The starting design was a 79-residue helical minibinder, modelled against a DUF4031 domain-containing protein.

Target sequence: MTVLIDEPMWPAHGTIWGHLVSDDSLEELHRFARAAGLPPRSFDLDHYDVPVDRHDELVAAGAVPVSYRELVVRLRSSGLRVRGRDRDAERAHRGTRSAH

Starting binder sequence: SEEEIKGIYERLWSRASPEQRRVLRAKFAKFFPLYLRAARAGSPEAEELFEVFDDLEDSAMRALNNGELIYRDYFGESQ

This is the structural model for those sequences.
């Protein structure tokens, strides 16, 4: 049961973005994110998007830093990973259907 | 498959900023040869390496579709 954070890698909107995931459950992930004050909109099916500006504080709060590859592998092994081909269907299933 | 990964690269490249293109080039240079070797060997590692590219596209598409709103939530759109 571990909340994982990868190295920020994707530059967008004036910052660099990484991911926060759980290797156990979405309940664990949401509990951690709420305690850290992360905005709910940054959650997307199996992860939160986090800017580099929050990286060190999330690690201090208990998120374990891992490589991008290790994060994807562990997310997949936990059974929480939603593949890109499946994301639209999964959003519809959960009732998230904003067509922005 | 190899063609799916090439499609991901082309889609992301076509919309990428110069900085994002540098990231895409670096990630593909690092991981695409590993994928090809694993896929040709029939290794289950090929699935893991495909997921790396798939997740990269998901991240980039979030930035295109909702990223400004998510940024505002984190940093505040005030004045």
């Amino acid at each position: 049961m571990t909340v994982l954070i990868d190295e920020p890698m994707w530059p967008a909107h004036g910052t660099i973005w990484g991911h926060l995931v759980s290797d156990d459950s979405l309940e664990e992930l949401h509990r951690f994110a709420r305690a850290a004050g992360l905005p709910p909109r940054s959650f997307d099916l199996d992860h939160y998007d986090v800017p580099v500006d929050r990286h060190d504080e999330l690690v201090a709060a208990g998120a374990v830093p891992v490589s991008y590859r290790e994060l994807v592998v562990r997310l997949r092994s936990s059974g929480l990973r939603v593949r890109g081909r499946d994301r639209d269907a999964e959003r519809a299933h959960r009732g998230t259907r904003s067509a922005h | 498959s190899e063609e799916e990964i090439k499609g991901i690269y082309e889609r992301l490249w076509s919309r990428a900023s110069p900085e994002q293109r540098r990231v895409l080039r670096a990630k593909f240079a690092k991981f695409f040869p590993l994928y090809l070797r694993a896929a040709r060997a029939g290794s289950p590692e090929a699935e893991e390496l495909f997921e790396v590219f798939d997740d990269l596209e998901d991240s980039a598409m979030r930035a295109l579709n909702n990223g400004e709103l998510i940024y505002r939530d984190y940093f505040g759109e005030s004045q």

The binder's helix 3 made most of the contacts. Its acidic stretch, from E45 to D58, faced the target's R69, R76, R81 and R87, while its far end, from L69 to F75, lay across the target's W17, P39, R41 and P51. Helix 2 added a smaller patch against target M9, W10 and P11.

All structures and effects on binding described here were computed rather than measured. Each mutant was made from, and compared with, the best design so far, called the incumbent. Replacements always refer to the binder.

## Mutant 1: D54V

The predicted effect of D54V on binding was neutral. The aspartate had formed a salt bridge with target R81 and a hydrogen bond to the backbone of target G84, whereas valine only grazed both. Those polar contacts appeared dispensable here, and the starting design remained the incumbent.

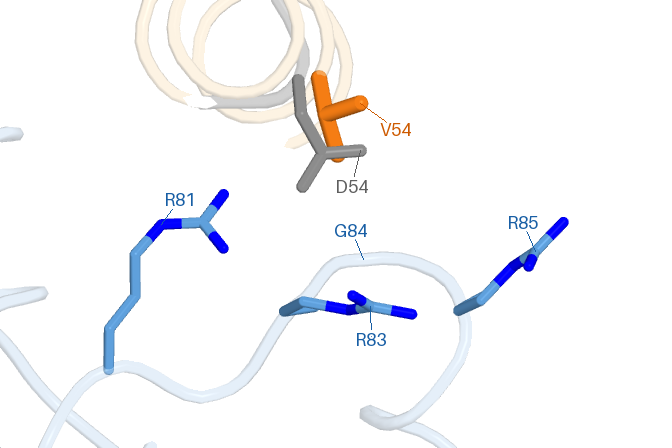
D54V near target R81, R83, G84 and R85, with the old side chain gray, the new one orange and target residues blue. Dashes in these pictures mark polar contacts in a single prediction; only those that persist from model to model count as bonds in the text.

## Mutant 2: Y74N

Y74N was a large predicted loss for binding. The tyrosine had nestled among target W17, L38, P39, P51 and R54, hydrogen bonding to target S42 and the backbone of D49. The mutant could not be placed reliably, but asparagine was probably too short to fill that site or reach those partners.

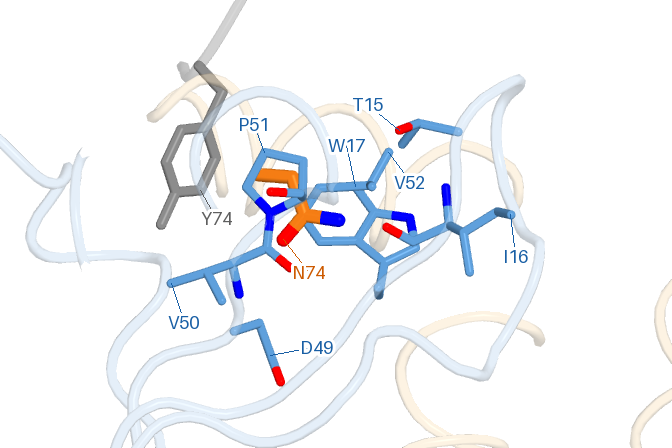
Y74N laid onto the incumbent's pose, near target W17, D49, V50 and P51.

## Mutant 3: L49S+Y74Q

With L49S+Y74Q, the binder was predicted to hold the target more loosely. The pair removed both a leucine resting on target R69 and the tyrosine ring beside target W17. No dependable pose emerged, and the cost could not be divided between the two replacements.

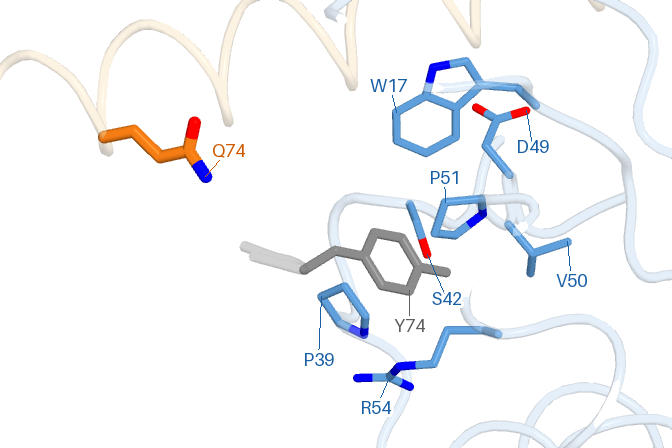
Y74Q overlaid on the incumbent's pose, among target W17, P39, S42 and P51.

## Mutant 4: Y74K

Y74K seemed to hurt modelled binding, and again the binder's placement was uncertain. Lysine is long, but its flexible, charged chain was presumably a poor substitute for a flat ring in the partly hydrophobic site formed by target W17, L38 and P51.

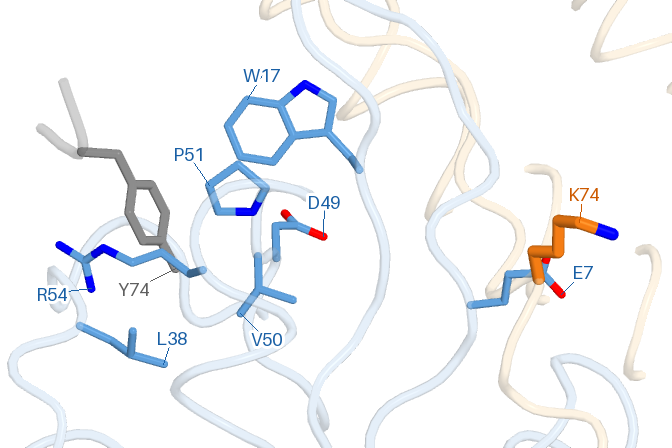
Y74K superimposed on the incumbent's pose, with target W17, L38, D49 and R54.

## Mutant 5: D73E+F75L

With D73E+F75L, predicted binding was essentially unaffected. Glutamate preserved the salt bridge to target R41 and the contact with target P39. Leucine gave up most of the phenylalanine's packing on target P51 and D53, but binder Y71 picked up contacts with both, perhaps compensating. Neither replacement was kept.

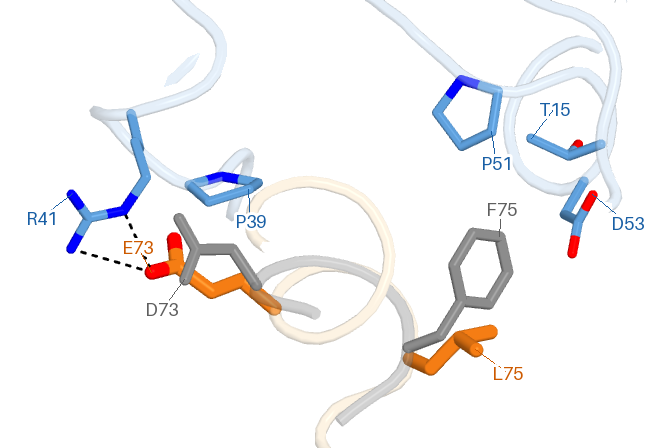
D73E+F75L beside target P39, R41, P51 and D53.

## Mutant 6: D58Y+R62H

There was reason to expect that D58Y+R62H made binding neither stronger nor weaker. Tyrosine still lay against target R87, without the aspartate's salt bridges to target R81 and R87. Histidine hydrogen bonded to target D44, where arginine had paired with both D44 and D49. The remaining contacts apparently sufficed, and the incumbent stood.

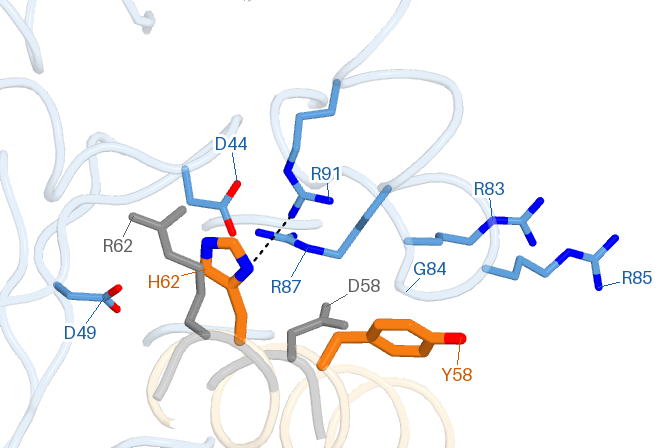
D58Y+R62H with target D44, D49, R83 and R87.

## Mutant 7: D55F

The computed effect of D55F was strongly favorable for binding. The aspartate had hydrogen bonded to target Y68, touched V72 and formed a salt bridge with R81. Phenylalanine packed against those same target residues and also reached H19, H47, L71 and L75.

Despite the arginines nearby, this part of the target was largely aromatic and aliphatic. A ring probably filled it better while avoiding the cost of stripping water from a carboxylate. Although binder E47 lost its salt bridge to target R76, the mutant became the incumbent.

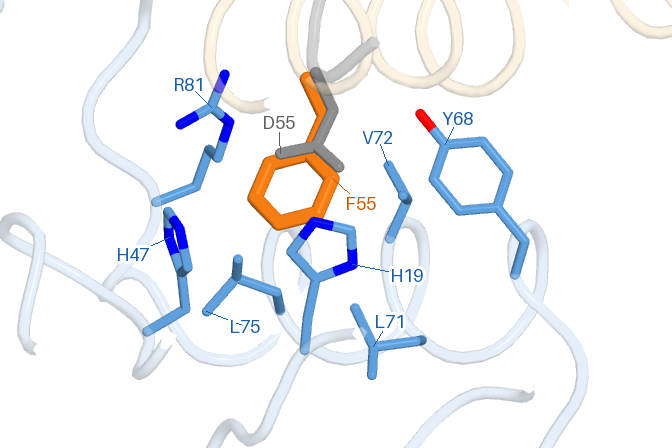
D55F among target H19, H47, Y68, L71, V72, L75 and R81.

## Mutant 8: E51D

E51D was binding-neutral in the prediction and was not retained. Glutamate had lain along target V72, R76 and R81, with salt bridges to R81 and R83. The shorter aspartate lost that packing but paired with target R76 and R83, suggesting that these flexible arginines could accommodate either acid.

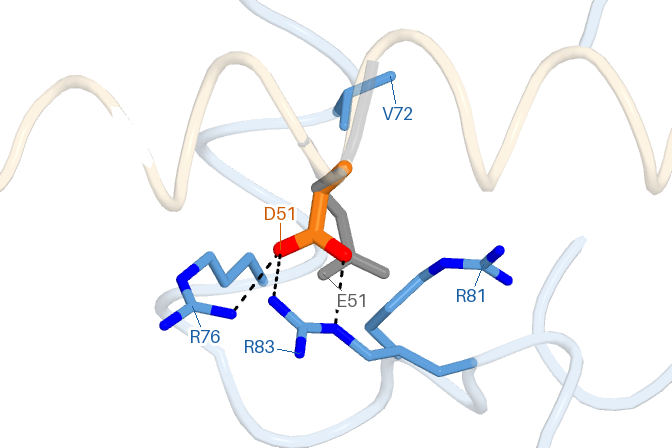
E51D facing target V72, R76, R81 and R83.

## Mutant 9: E51K+Y74M

The binder carrying E51K+Y74M was predicted to bind far more loosely. Lysine reversed a charge that had paired with target R81 and R83, while methionine lacked the tyrosine's ring and its hydroxyl for hydrogen bonding. Either could have been costly, but neither was tested alone, and there was no trustworthy pose to inspect.

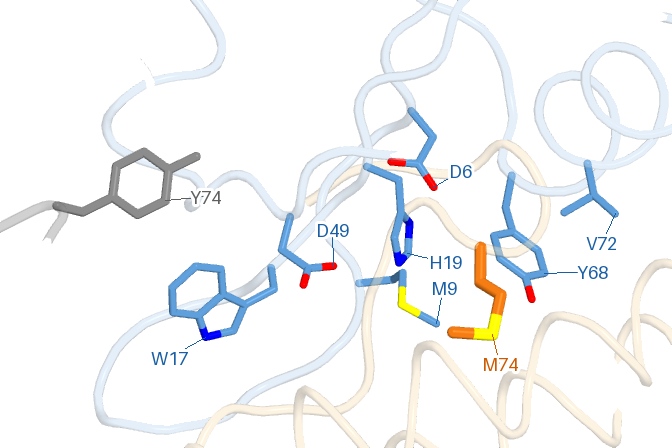
Y74M laid onto the incumbent's pose, with target M9, W17, H19 and D49 among the residues drawn.

## Mutant 10: L49P

L49P appeared to hurt predicted binding. Leucine had leaned on target R69, whereas proline made no lasting contact, and salt bridges from binder E45 to target R69 and binder E47 to target R83 also disappeared. Proline cannot donate a backbone hydrogen bond, so it may have distorted this part of helix 3.

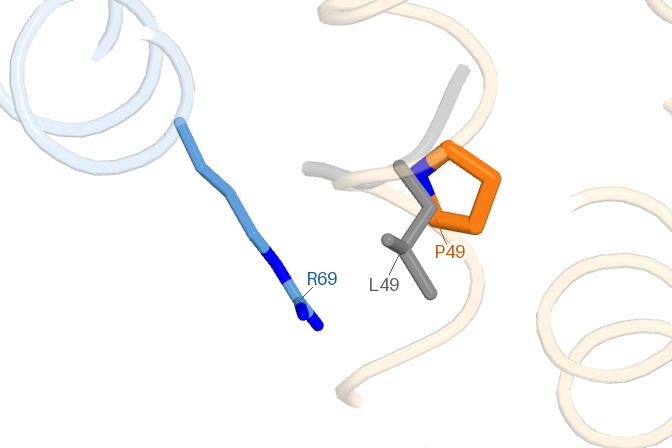
L49P next to target R69.

## Mutant 11: K27I+N66E

With K27I+N66E, modelled binding improved. Isoleucine touched target M9, as lysine had, and may have been a better nonpolar partner for it. Asparagine had made no consistent contact, and glutamate only brushed target R41, though the opposite charges could have attracted. These modest changes did not clearly explain the gain or single out either replacement. Both were carried forward.

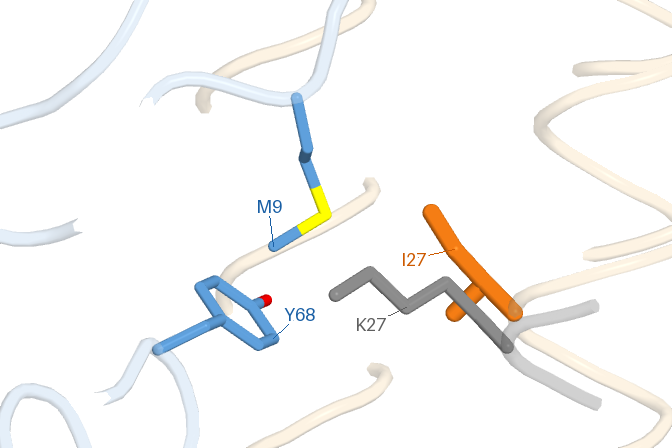
K27I near target M9 and Y68.

## Mutant 12: A60V+L69Q

A60V+L69Q was expected to leave binding about as strong as before, and was not kept. Valine took over the alanine's contact with target W10, and glutamine the leucine's contact with target R41. Neither found a new partner, which fitted the unchanged outcome.

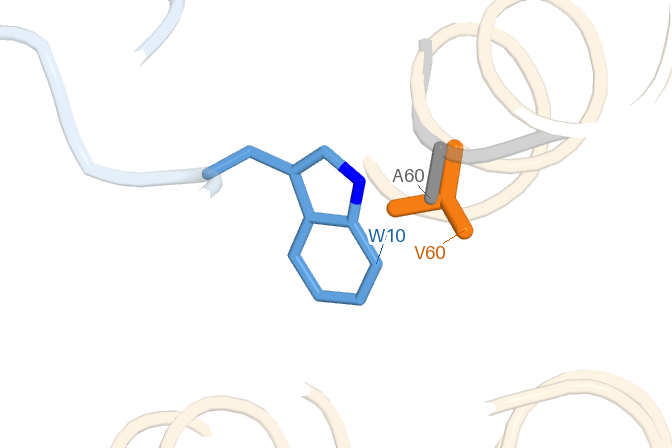
A60V against target W10.

## Mutant 13: V52L

The modelled effect of V52L was neutral for binding. Leucine retained the valine's backbone hydrogen bond with target Y68 and its packing on Y68 and R69, and extended to target V72. Binder E45 and L49 stopped packing against target R69, possibly cancelling any benefit. Valine stayed.

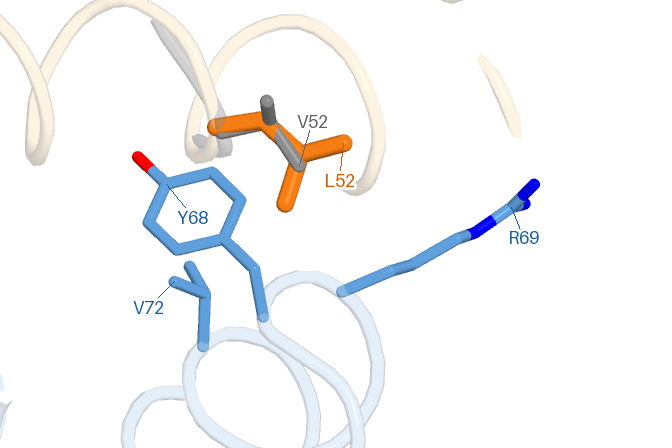
V52L beside target Y68, R69 and V72.

## Mutant 14: Q20F

Q20F was a large loss for computed binding. Glutamine, on helix 2, had rested against target W10 and P11 and hydrogen bonded to the P11 backbone. Phenylalanine kept only the W10 contact. Binder I27 and L56 also came to touch that tryptophan, but extra hydrophobic contact apparently could not replace a polar anchor at this target strand.

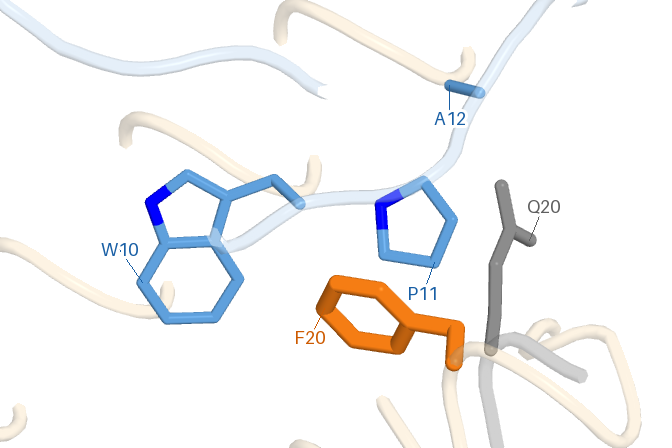
Q20F alongside target W10, P11 and A12.

## Mutant 15: E45W+D54N

E45W+D54N was predicted to loosen binding. Tryptophan found no stable contact where glutamate had paired with target R69. Asparagine hydrogen bonded to target R81 but lost the aspartate's salt bridge and its contacts with target R83 and G84. Binder E48 and D58 each lost a salt bridge too, so weaker charge complementarity was plausible, though neither replacement could be blamed alone.

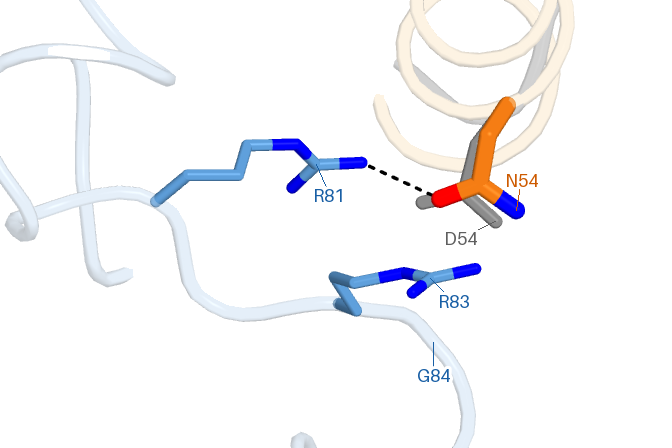
D54N with target R81, R83 and G84.

## Mutant 16: A63L

A63L seemed to help binding in the prediction. Alanine had offered only a backbone hydrogen bond with target H13, whereas leucine packed against target W10, W17 and D49. The larger nonpolar side chain probably filled space beside the two tryptophans that a methyl group could not reach. Binder I27 lost its contact with target M9, but A63L joined the incumbent.

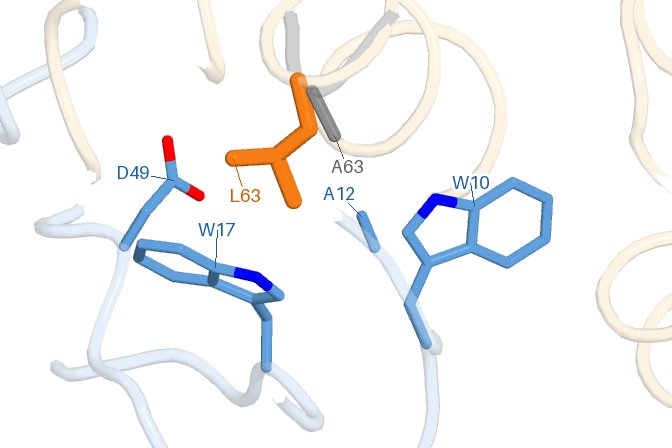
A63L among target W10, A12, W17 and D49.

## Mutant 17: L69Y

As for L69Y, predicted binding was little changed, and leucine was retained. Tyrosine lay against target R41 just as leucine had, and its ring and hydroxyl gained no further partners. Together with the earlier glutamine, this suggested a tolerant position.

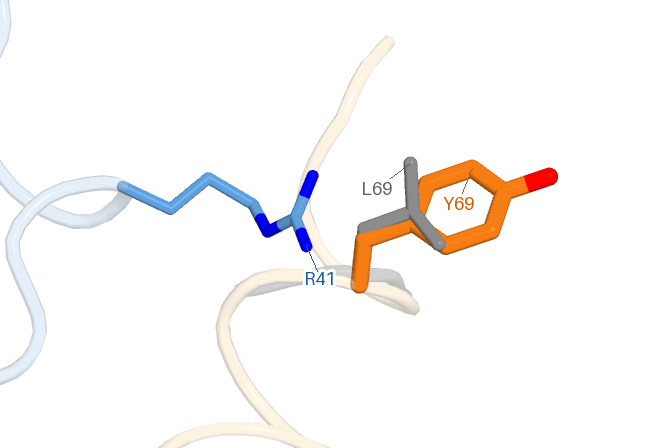
L69Y beside target R41.

## Mutant 18: E45K

There was reason to expect about the same binding with E45K, which was not adopted. Lysine put a positive charge near target R69 in place of a salt bridge, and binder E48 and V52 also lost contacts with that arginine. The contacts did not explain why this cost so little.

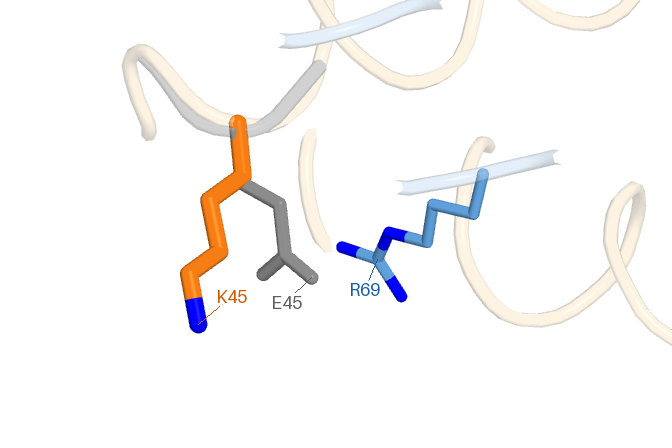
E45K near target R69.

## The final design

The best design was the one from mutant 16, carrying K27I+D55F+A63L+N66E. It was predicted to bind far better than the start, with a confidently modelled interface.

Final binder sequence: SEEEIKGIYERLWSRASPEQRRVLRAIFAKFFPLYLRAARAGSPEAEELFEVFDFLEDSAMRLLNEGELIYRDYFGESQ

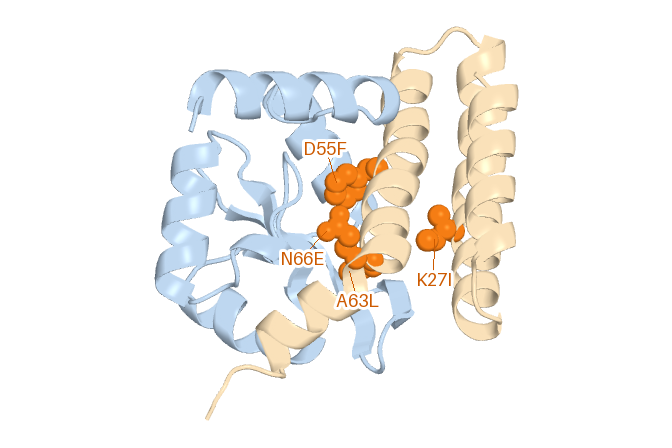
The whole final complex, with the target pale blue, the binder pale orange and the side chains of K27I+D55F+A63L+N66E as orange spheres.

## What the target wants from a binder

The predictions favored hydrophobic side chains at particular sites along helix 3. Phenylalanine at binder position 55, against target Y68, L71, V72 and L75, gave the largest gain, and leucine at 63, against target W10 and W17, added another. Two existing residues combined packing with hydrogen bonds and were best left alone: binder Y74, between target W17 and P39, and binder Q20, at the backbone of target P11. Binder I27 and E66 were favored as a pair, with their separate contributions unknown.

Acidic side chains suited the target's arginine-rich face, and either acid served at binder position 51, but salt bridges at 45, 54, 58 and 62 could be lost in some mutants without a predicted penalty. Extra bulk at 52, 60 or 69 brought no evident benefit. The predictions argued against replacing Y74, putting phenylalanine at 20 or introducing proline into the helix at 49. They also disfavored E45W+D54N, which removed two acids at once from the surface facing the target's arginines.